The target is the protein ArsC from Gammaproteobacteria.

Target sequence: MKPLKILYICTHNRCRSVLSEAITNQYAAKQGITNKTEKGDEPKLIAKSAGSSPAGEVHPLTLKYLTEAGYSIQGLTSNSWEDSEYMGDFQPDLLITVCDNAAGETCPIWLGSLPGLTKLHWGMADPSKSTENEEQTKANFEQAITTIEQRVAQLLQVVELPEIERKQALLNLVK

Starting minibinder sequence: SMSREEMKELAEELLERFLEEVDEDDYSYDAAWDFLRRNGIKNNEIIVFFLQAFAEYKRRRRQ

A model of the two together, with the target as the first chain:
Amino acid sequence: MKPLKILYICTHNRCRSVLSEAITNQYAAKQGITNKTEKGDEPKLIAKSAGSSPAGEVHPLTLKYLTEAGYSIQGLTSNSWEDSEYMGDFQPDLLITVCDNAAGETCPIWLGSLPGLTKLHWGMADPSKSTENEEQTKANFEQAITTIEQRVAQLLQVVELPEIERKQALLNLVK
Amino acid sequence: SMSREEMKELAEELLERFLEEVDEDDYSYDAAWDFLRRNGIKNNEIIVFFLQAFAEYKRRRRQ
Repeated sequence: MKPLKILYICTHNRCRSVLSEAITNQYAAKQGITNKTEKGDEPKLIAKSAGSSPAGEVHPLTLKYLTEAGYSIQGLTSNSWEDSEYMGDFQPDLLITVCDNAAGETCPIWLGSLPGLTKLHWGMADPSKSTENEEQTKANFEQAITTIEQRVAQLLQVVELPEIERKQALLNLVK
Repeated sequence: SMSREEMKELAEELLERFLEEVDEDDYSYDAAWDFLRRNGIKNNEIIVFFLQAFAEYKRRRRQ
């Protein structure tokens, strides 16, 4: 089974794309879903996130609410997709933009050219946009995490398909 | 590297400095983020311990 490699992008890489990366990398293990091999467990999904104009730091509430939901925050950073040290030789199969077009945000355009790259727009409201009301902020982050977990559950179903069928399956997913 | 207990102690010290430095009317998560940035705090665990202590402090003040 070949892992699905995902690049999540937004403008600042501080909240939604970071939440998506962290949950995508850890949700299966959190649910007890394993892909056991001779070398131990191998991931079904591998994700990175990046921004066109990165903030340089992950939003602190992103870290707080990931921790409270039981996800590790070790190693989470805010990076440019142009940072070759960060990106290394990572070649995604799937690029996902998470900006909220309905709220008037403009998603950055990743101009990279990779054969077989599938592009999806899975926008969501930015839970860090307004944080004055603590109970509302908590609810917004919890909703964002739940949404991402549901999206990751769909990605885990696609990984079970033959590789040749994956692109059409991804294009048919409900965001 | 710092132990979990040492990180909690540092976060509590940072909170004390934040509460002294920032006007009480401006006790917001945005102000907390600006404070952490100004002080070069980049360790994710220390940031979370700070925010948890800040939330607890604000909750106690409402009583």

All structures and binding outcomes here are computational predictions, and none has been measured.

## Variant 1

Q: Would D30R with R37E be a predicted gain or loss for binding to the target?

A: A loss. In the binder's second helix, Asp30 grazes the target's Thr131, while Arg37 lies against the target's Glu57 and forms a salt bridge with it. The variant cannot be placed confidently, but acid facing acid at position 37 is a plausible cost. The starting design remains the incumbent, the best so far.

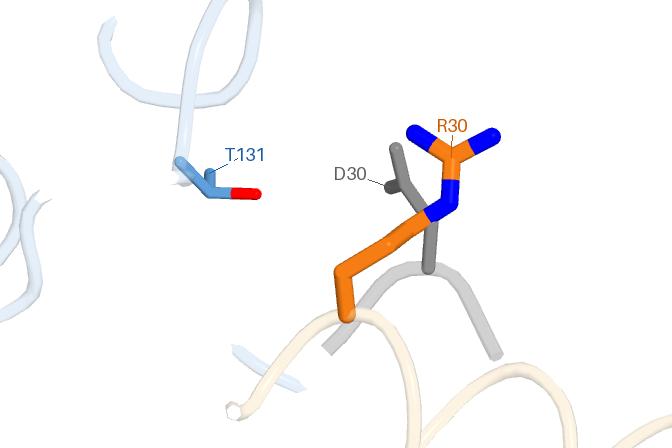
D30R near the target's Thr131, with the old side chain gray, the new one orange and target residues blue. In every panel, a dashed line is a polar contact in that particular model; the discussion ignores those that don't recur across predictions.

## Variant 2

Q: Which better describes the modelled W33K, R37F variant: a stronger binder than the incumbent, or a weaker one?

A: A much weaker one. Binder Trp33, also in the second helix, covers the target's Arg14, His59 and Pro60. No reliable pose emerges, though lysine would bring positive charge toward Arg14 and phenylalanine cannot form a salt bridge.

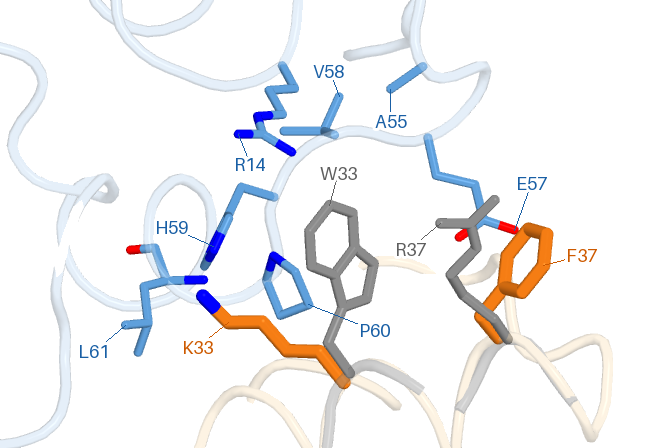
W33K and R37F overlaid on the earlier pose, near target Arg14, Glu57, His59 and Pro60.

## Variant 3

Q: Would L51P with K58L be expected to raise or lower binding?

A: Lower it sharply, most likely. In the binder's third helix, Leu51 rests on the target's Pro60, Leu61 and Lys64, and Lys58 pairs with the target's Glu134. The new contacts are uncertain, but proline tends to break helices and leucine has no charge to offer.

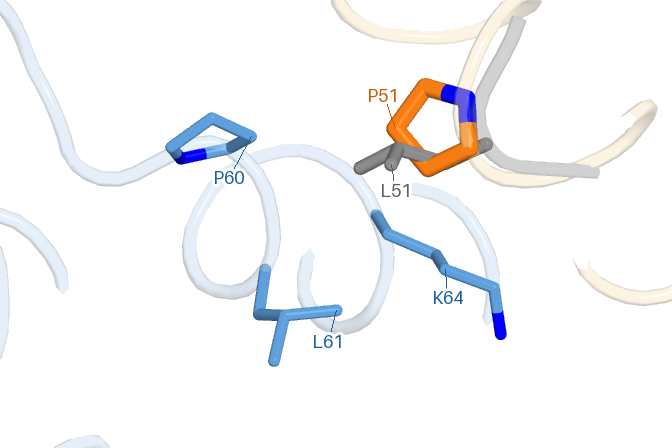
L51P overlaid on the earlier pose, beside target Pro60, Leu61 and Lys64.

## Variant 4

Q: Is the L51M, Q52R variant predicted to bind more tightly than the incumbent?

A: No; predicted binding is far weaker. Methionine keeps position 51 nonpolar but is more flexible than leucine. Next door, binder Gln52 only brushes the target's Glu68, and arginine might be repelled by the target's nearby Lys64. Without a dependable pose, both explanations are conjecture.

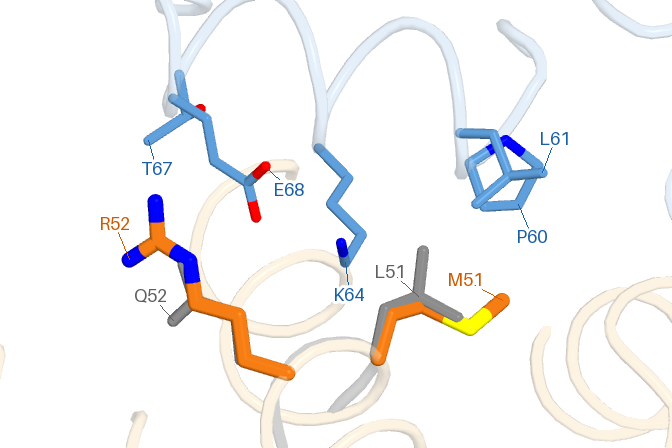
L51M and Q52R overlaid on the earlier pose, near target Pro60, Leu61, Lys64 and Glu68.

## Variant 5

Q: What is the predicted consequence of L36A with Q52L for target engagement?

A: Probably much weaker engagement. Binder Leu36, in the second helix, has no lasting contact with the target, so shrinking it may matter through the binder's own packing. Leucine at 52 would put a greasy group near charged target residues. The variant's placement is too uncertain to test either idea.

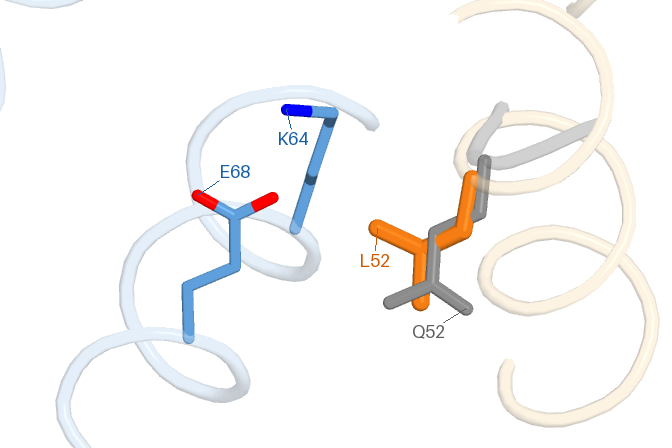
Q52L beside target Lys64 and Glu68.

## Variant 6

Q: Would N44D with I47W be a gain or a loss in predicted binding?

A: A large loss. In the third helix, binder Asn44 nestles against the target's Leu63 and Ile73 and hydrogen bonds to the backbone of Ile73 and Leu76. Binder Ile47 sits on the target's Pro60 and Leu63. No convincing complex is found, perhaps because aspartate lacks the amide's hydrogen bond donor or because tryptophan is too bulky.

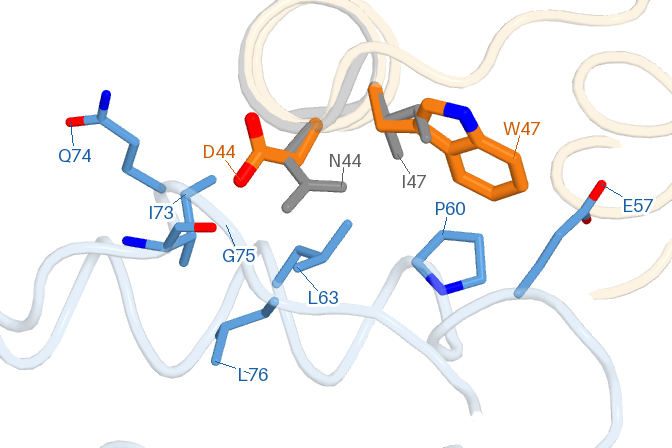
N44D and I47W overlaid on the earlier pose, near target Pro60, Leu63, Ile73 and Leu76.

## Variant 7

Q: Is the L36M, L51F variant expected to be a stronger binder than the incumbent, or a weaker one?

A: A far weaker one. Both substitutions stay hydrophobic, yet the binding geometry becomes uncertain. A rigid ring may not fit where Leu51 meets the target's Pro60 and Leu61, although the change at 36 could also contribute.

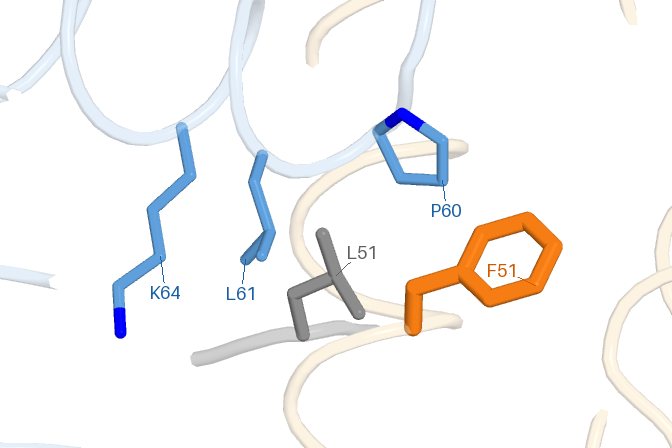
L51F beside target Pro60, Leu61 and Lys64.

## Variant 8

Q: Would N44I, I47F and K58S together be expected to raise or lower binding?

A: Lower it greatly, most likely. The model settles on no clear pose. Isoleucine cannot reproduce the side-chain hydrogen bonds of binder Asn44, phenylalanine adds bulk at 47, and serine gives up the salt bridge to target Glu134. Any of these could be responsible.

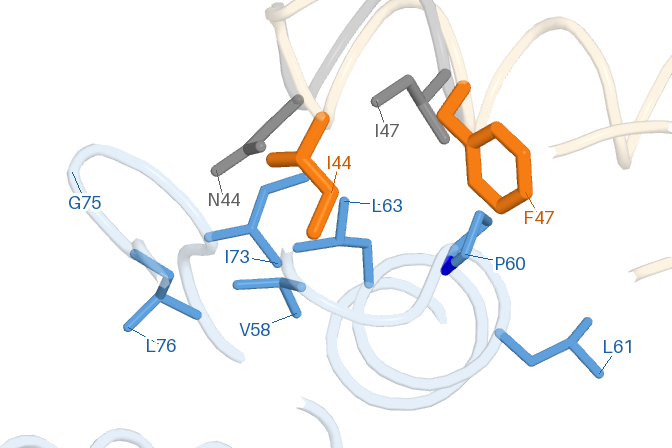
N44I and I47F overlaid on the earlier pose, near target Pro60, Leu63, Ile73 and Leu76.

## Variant 9

Q: Does the R37H, R62L variant bind more tightly than the incumbent in the prediction?

A: No; modelled binding is weaker. Binder Arg37 pairs with target Glu57, and Arg62, late in the third helix, with target Glu134. Histidine is shorter and mostly neutral, and leucine is uncharged, so lost attraction is a reasonable guess, though no trustworthy pose confirms it.

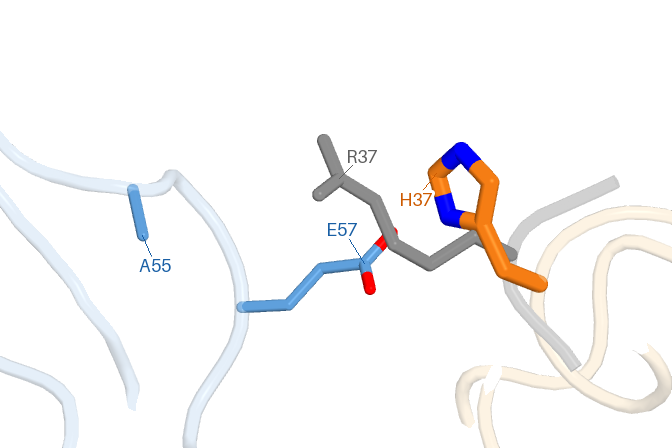
R37H near target Ala55 and Glu57.

## Variant 10

Q: What would W33Y with N44T be predicted to do to target engagement?

A: Probably weaken it severely. Tyrosine keeps a ring at 33 and threonine keeps position 44 polar, but the complex is no longer well defined. Threonine may be too short to reach the target backbone as asparagine does; tyrosine's share is unknown.

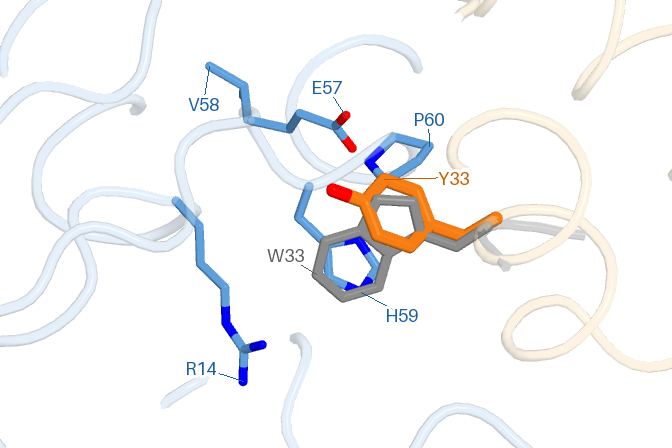
W33Y overlaid on the earlier pose, near target Arg14, His59 and Pro60.

## Variant 11

Q: Would R37Q, E45F and L51I add up to a predicted gain or loss?

A: A loss. Binder Glu45, in the third helix, only skims the target's Ile73. The new side chains cannot be located with confidence, but glutamine removes the charge facing target Glu57, and isoleucine branches closer to the backbone than leucine, which may spoil the fit at 51. The starting design is still the incumbent.

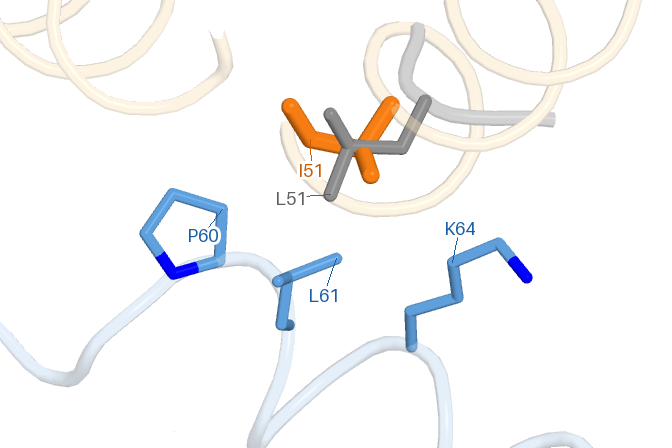
L51I beside target Pro60, Leu61 and Lys64.

## Variant 12

Q: Which better describes the predicted D23P, Q52N variant: a stronger binder or a weaker one?

A: A stronger binder, and the new incumbent. Where Gln52 hardly reached target Glu68, the shorter Asn52 hydrogen bonds to target Lys64. A small polar group seems to suit this spot better than the arginine or leucine tried earlier. Position 23, in a binder loop, has no steady target contact before or after, though proline might help by stiffening it. The gain comes despite binder Arg62 losing its salt bridge to target Glu134.

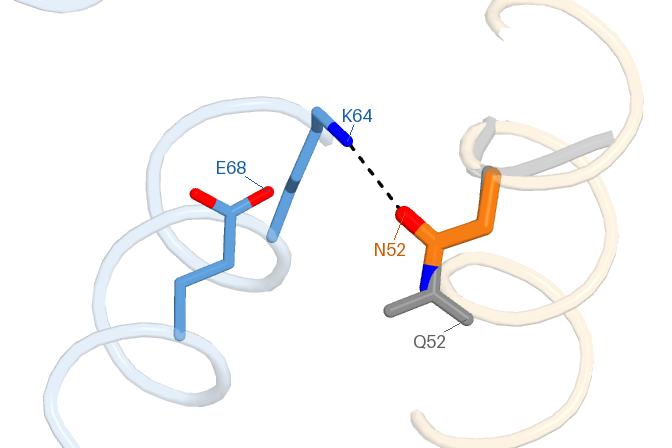
Q52N beside target Lys64 and Glu68.

## Variant 13

Q: Relative to the incumbent, would Y29R with V48S be expected to raise or lower binding?

A: Lower it steeply, most likely. Binder Tyr29, in the second helix, leans on the target's Leu61 and Glu134. Val48, in the third, fits among the target's Leu63, Lys64, Thr67 and Ile73. The variant's pose is unresolved, but both substitutions would replace nonpolar packing surface with groups that prefer water.

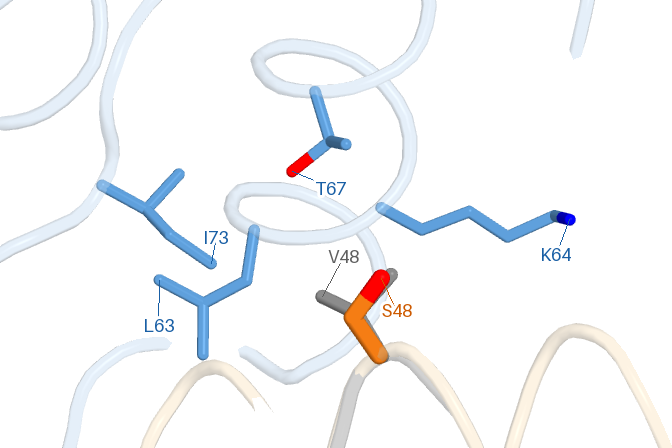
V48S overlaid on the earlier pose, among target Leu63, Lys64, Thr67 and Ile73.

## Variant 14

Q: Is the D25E, W33I, Y57E variant predicted to bind more tightly than the incumbent?

A: Yes, far more tightly, and all three substitutions carry forward. Binder Trp33 spreads across the target's Arg14, Glu57, His59 and Pro60, whereas Ile33 concentrates on Pro60 and Leu61. A compact hydrocarbon may suit that nonpolar patch better than tryptophan, lysine or tyrosine. Binder Tyr29 also gains a hydrogen bond to target Glu134, while Arg37 keeps its salt bridge to target Glu57 but stops packing against it. Binder positions 25, in a loop, and 57, in the third helix, make no sustained target contact in either design, yet may contribute indirectly.

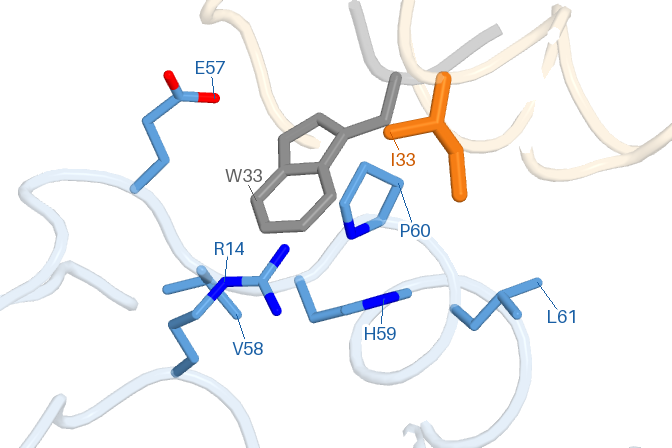
W33I near target Arg14, Glu57, His59, Pro60 and Leu61.

## Variant 15

Q: What is the expected consequence of A11G with E12R for target engagement?

A: Probably weaker engagement. Both positions lie in the binder's first helix, away from the target, so direct contacts do not explain the result. Glycine may loosen the helix, or the charge reversal may disturb the fold. Binder Tyr29 loses its hydrogen bond to target Glu134, and the incumbent stands.

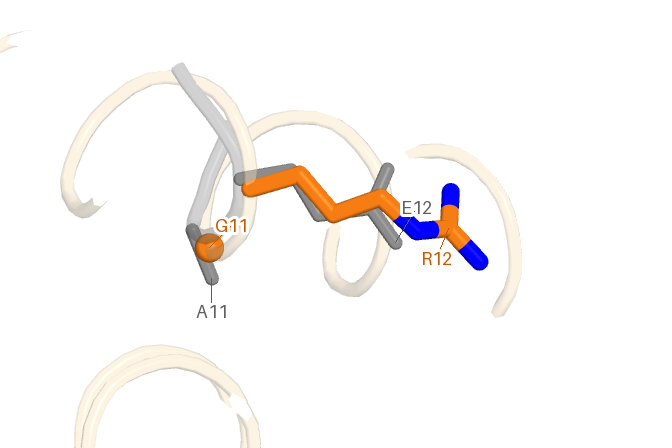
A11G and E12R, with no target residue close enough to be drawn.

## Variant 16

Q: Would E45Y with A55D be a gain or a loss for modelled binding?

A: A gain, and this variant becomes the incumbent. Unlike Glu45, binder Tyr45 lies against the target's Ile73 and Gln74 and hydrogen bonds to the Gln74 backbone, a job suited to a ring bearing a hydroxyl. Further along the third helix, Ala55 scarcely meets target Glu134, while Asp55 forms a salt bridge with target Lys64, albeit close to the like charges of Glu68 and Glu134. The hydrogen bond from binder Tyr29 disappears here too, so it seems dispensable.

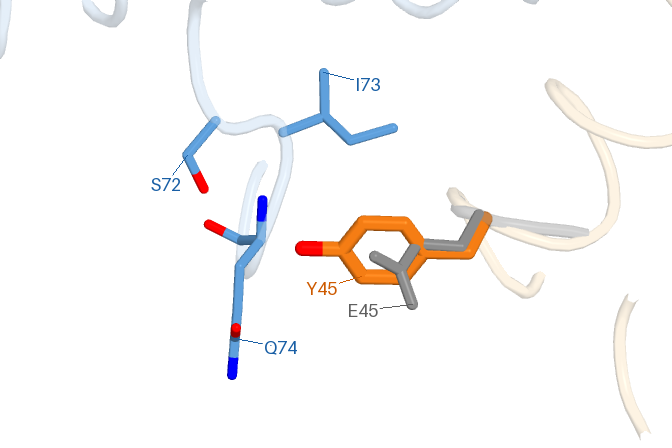
E45Y beside target Ser72, Ile73 and Gln74.

## Variant 17

Q: Is the S28T, V48W, D55E variant expected to be a stronger binder than the incumbent, or a weaker one?

A: A much weaker one. Binder Trp48 still touches target Lys64 and Thr67 but loses valine's contacts with Leu63 and Ile73, suggesting it is too large to settle in. Binder Asn52 also loses its hydrogen bond to Lys64. Glu55 keeps the salt bridge to Lys64 and remains near target Glu68, and binder loop position 28 has no regular target contact either way. Tryptophan is the likeliest cause, though it is not tested alone.

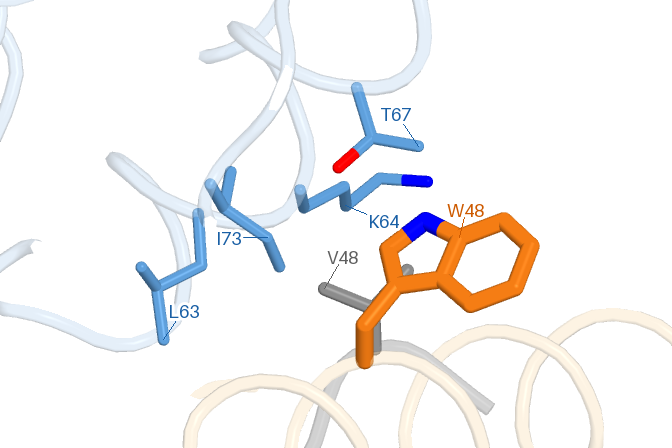
V48W among target Leu63, Lys64, Thr67 and Ile73.

## What ArsC wants from a binder

The best design is variant 16, carrying D23P, D25E, W33I, E45Y, Q52N, A55D and Y57E. Its interface is modelled with confidence, and it is predicted to bind far better than the starting design.

Final sequence: SMSREEMKELAEELLERFLEEVPEEDYSYDAAIDFLRRNGIKNNYIIVFFLNAFDEEKRRRRQ

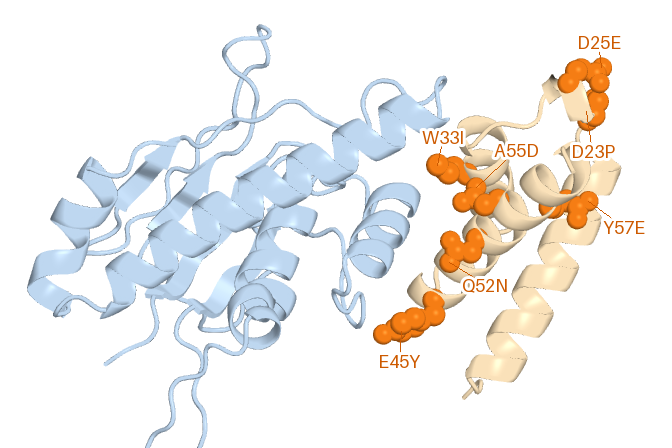
The final complex, with the target pale blue, the binder pale orange and side chains that differ from the start as orange spheres.

Every variant combines substitutions, so preferences at single positions are inferences. The predictions favor a center of modestly sized aliphatic side chains: binder Ile33, Ile47, Val48 and Leu51, covering the target's Pro60, Leu61, Leu63 and neighbors. Aromatic rings find a place at the edges, with binder Tyr29 on target Leu61 and Glu134, and Tyr45 on target Ile73 and Gln74.

Around that center, the predictions favor well-matched polar groups. Binder Asn44 hydrogen bonds to the backbone of target Ile73 and Leu76, and Asp30 to target Thr131. Binder Asn52 and Asp55 both engage target Lys64. Positive charges at binder Arg37 and Lys58 answer target Glu57 and Glu134, although Arg37 also sits near target Arg14.

The predictions argue against bulky rings at 47, 48 or 51, serine at 48, and removing the charge at 37. Every variant replacing Asn44 or Leu51 fares worse, even with similar residues. Glycine and charge reversal in the first helix also call for caution, since a design can lose predicted binding through positions that never touch the target.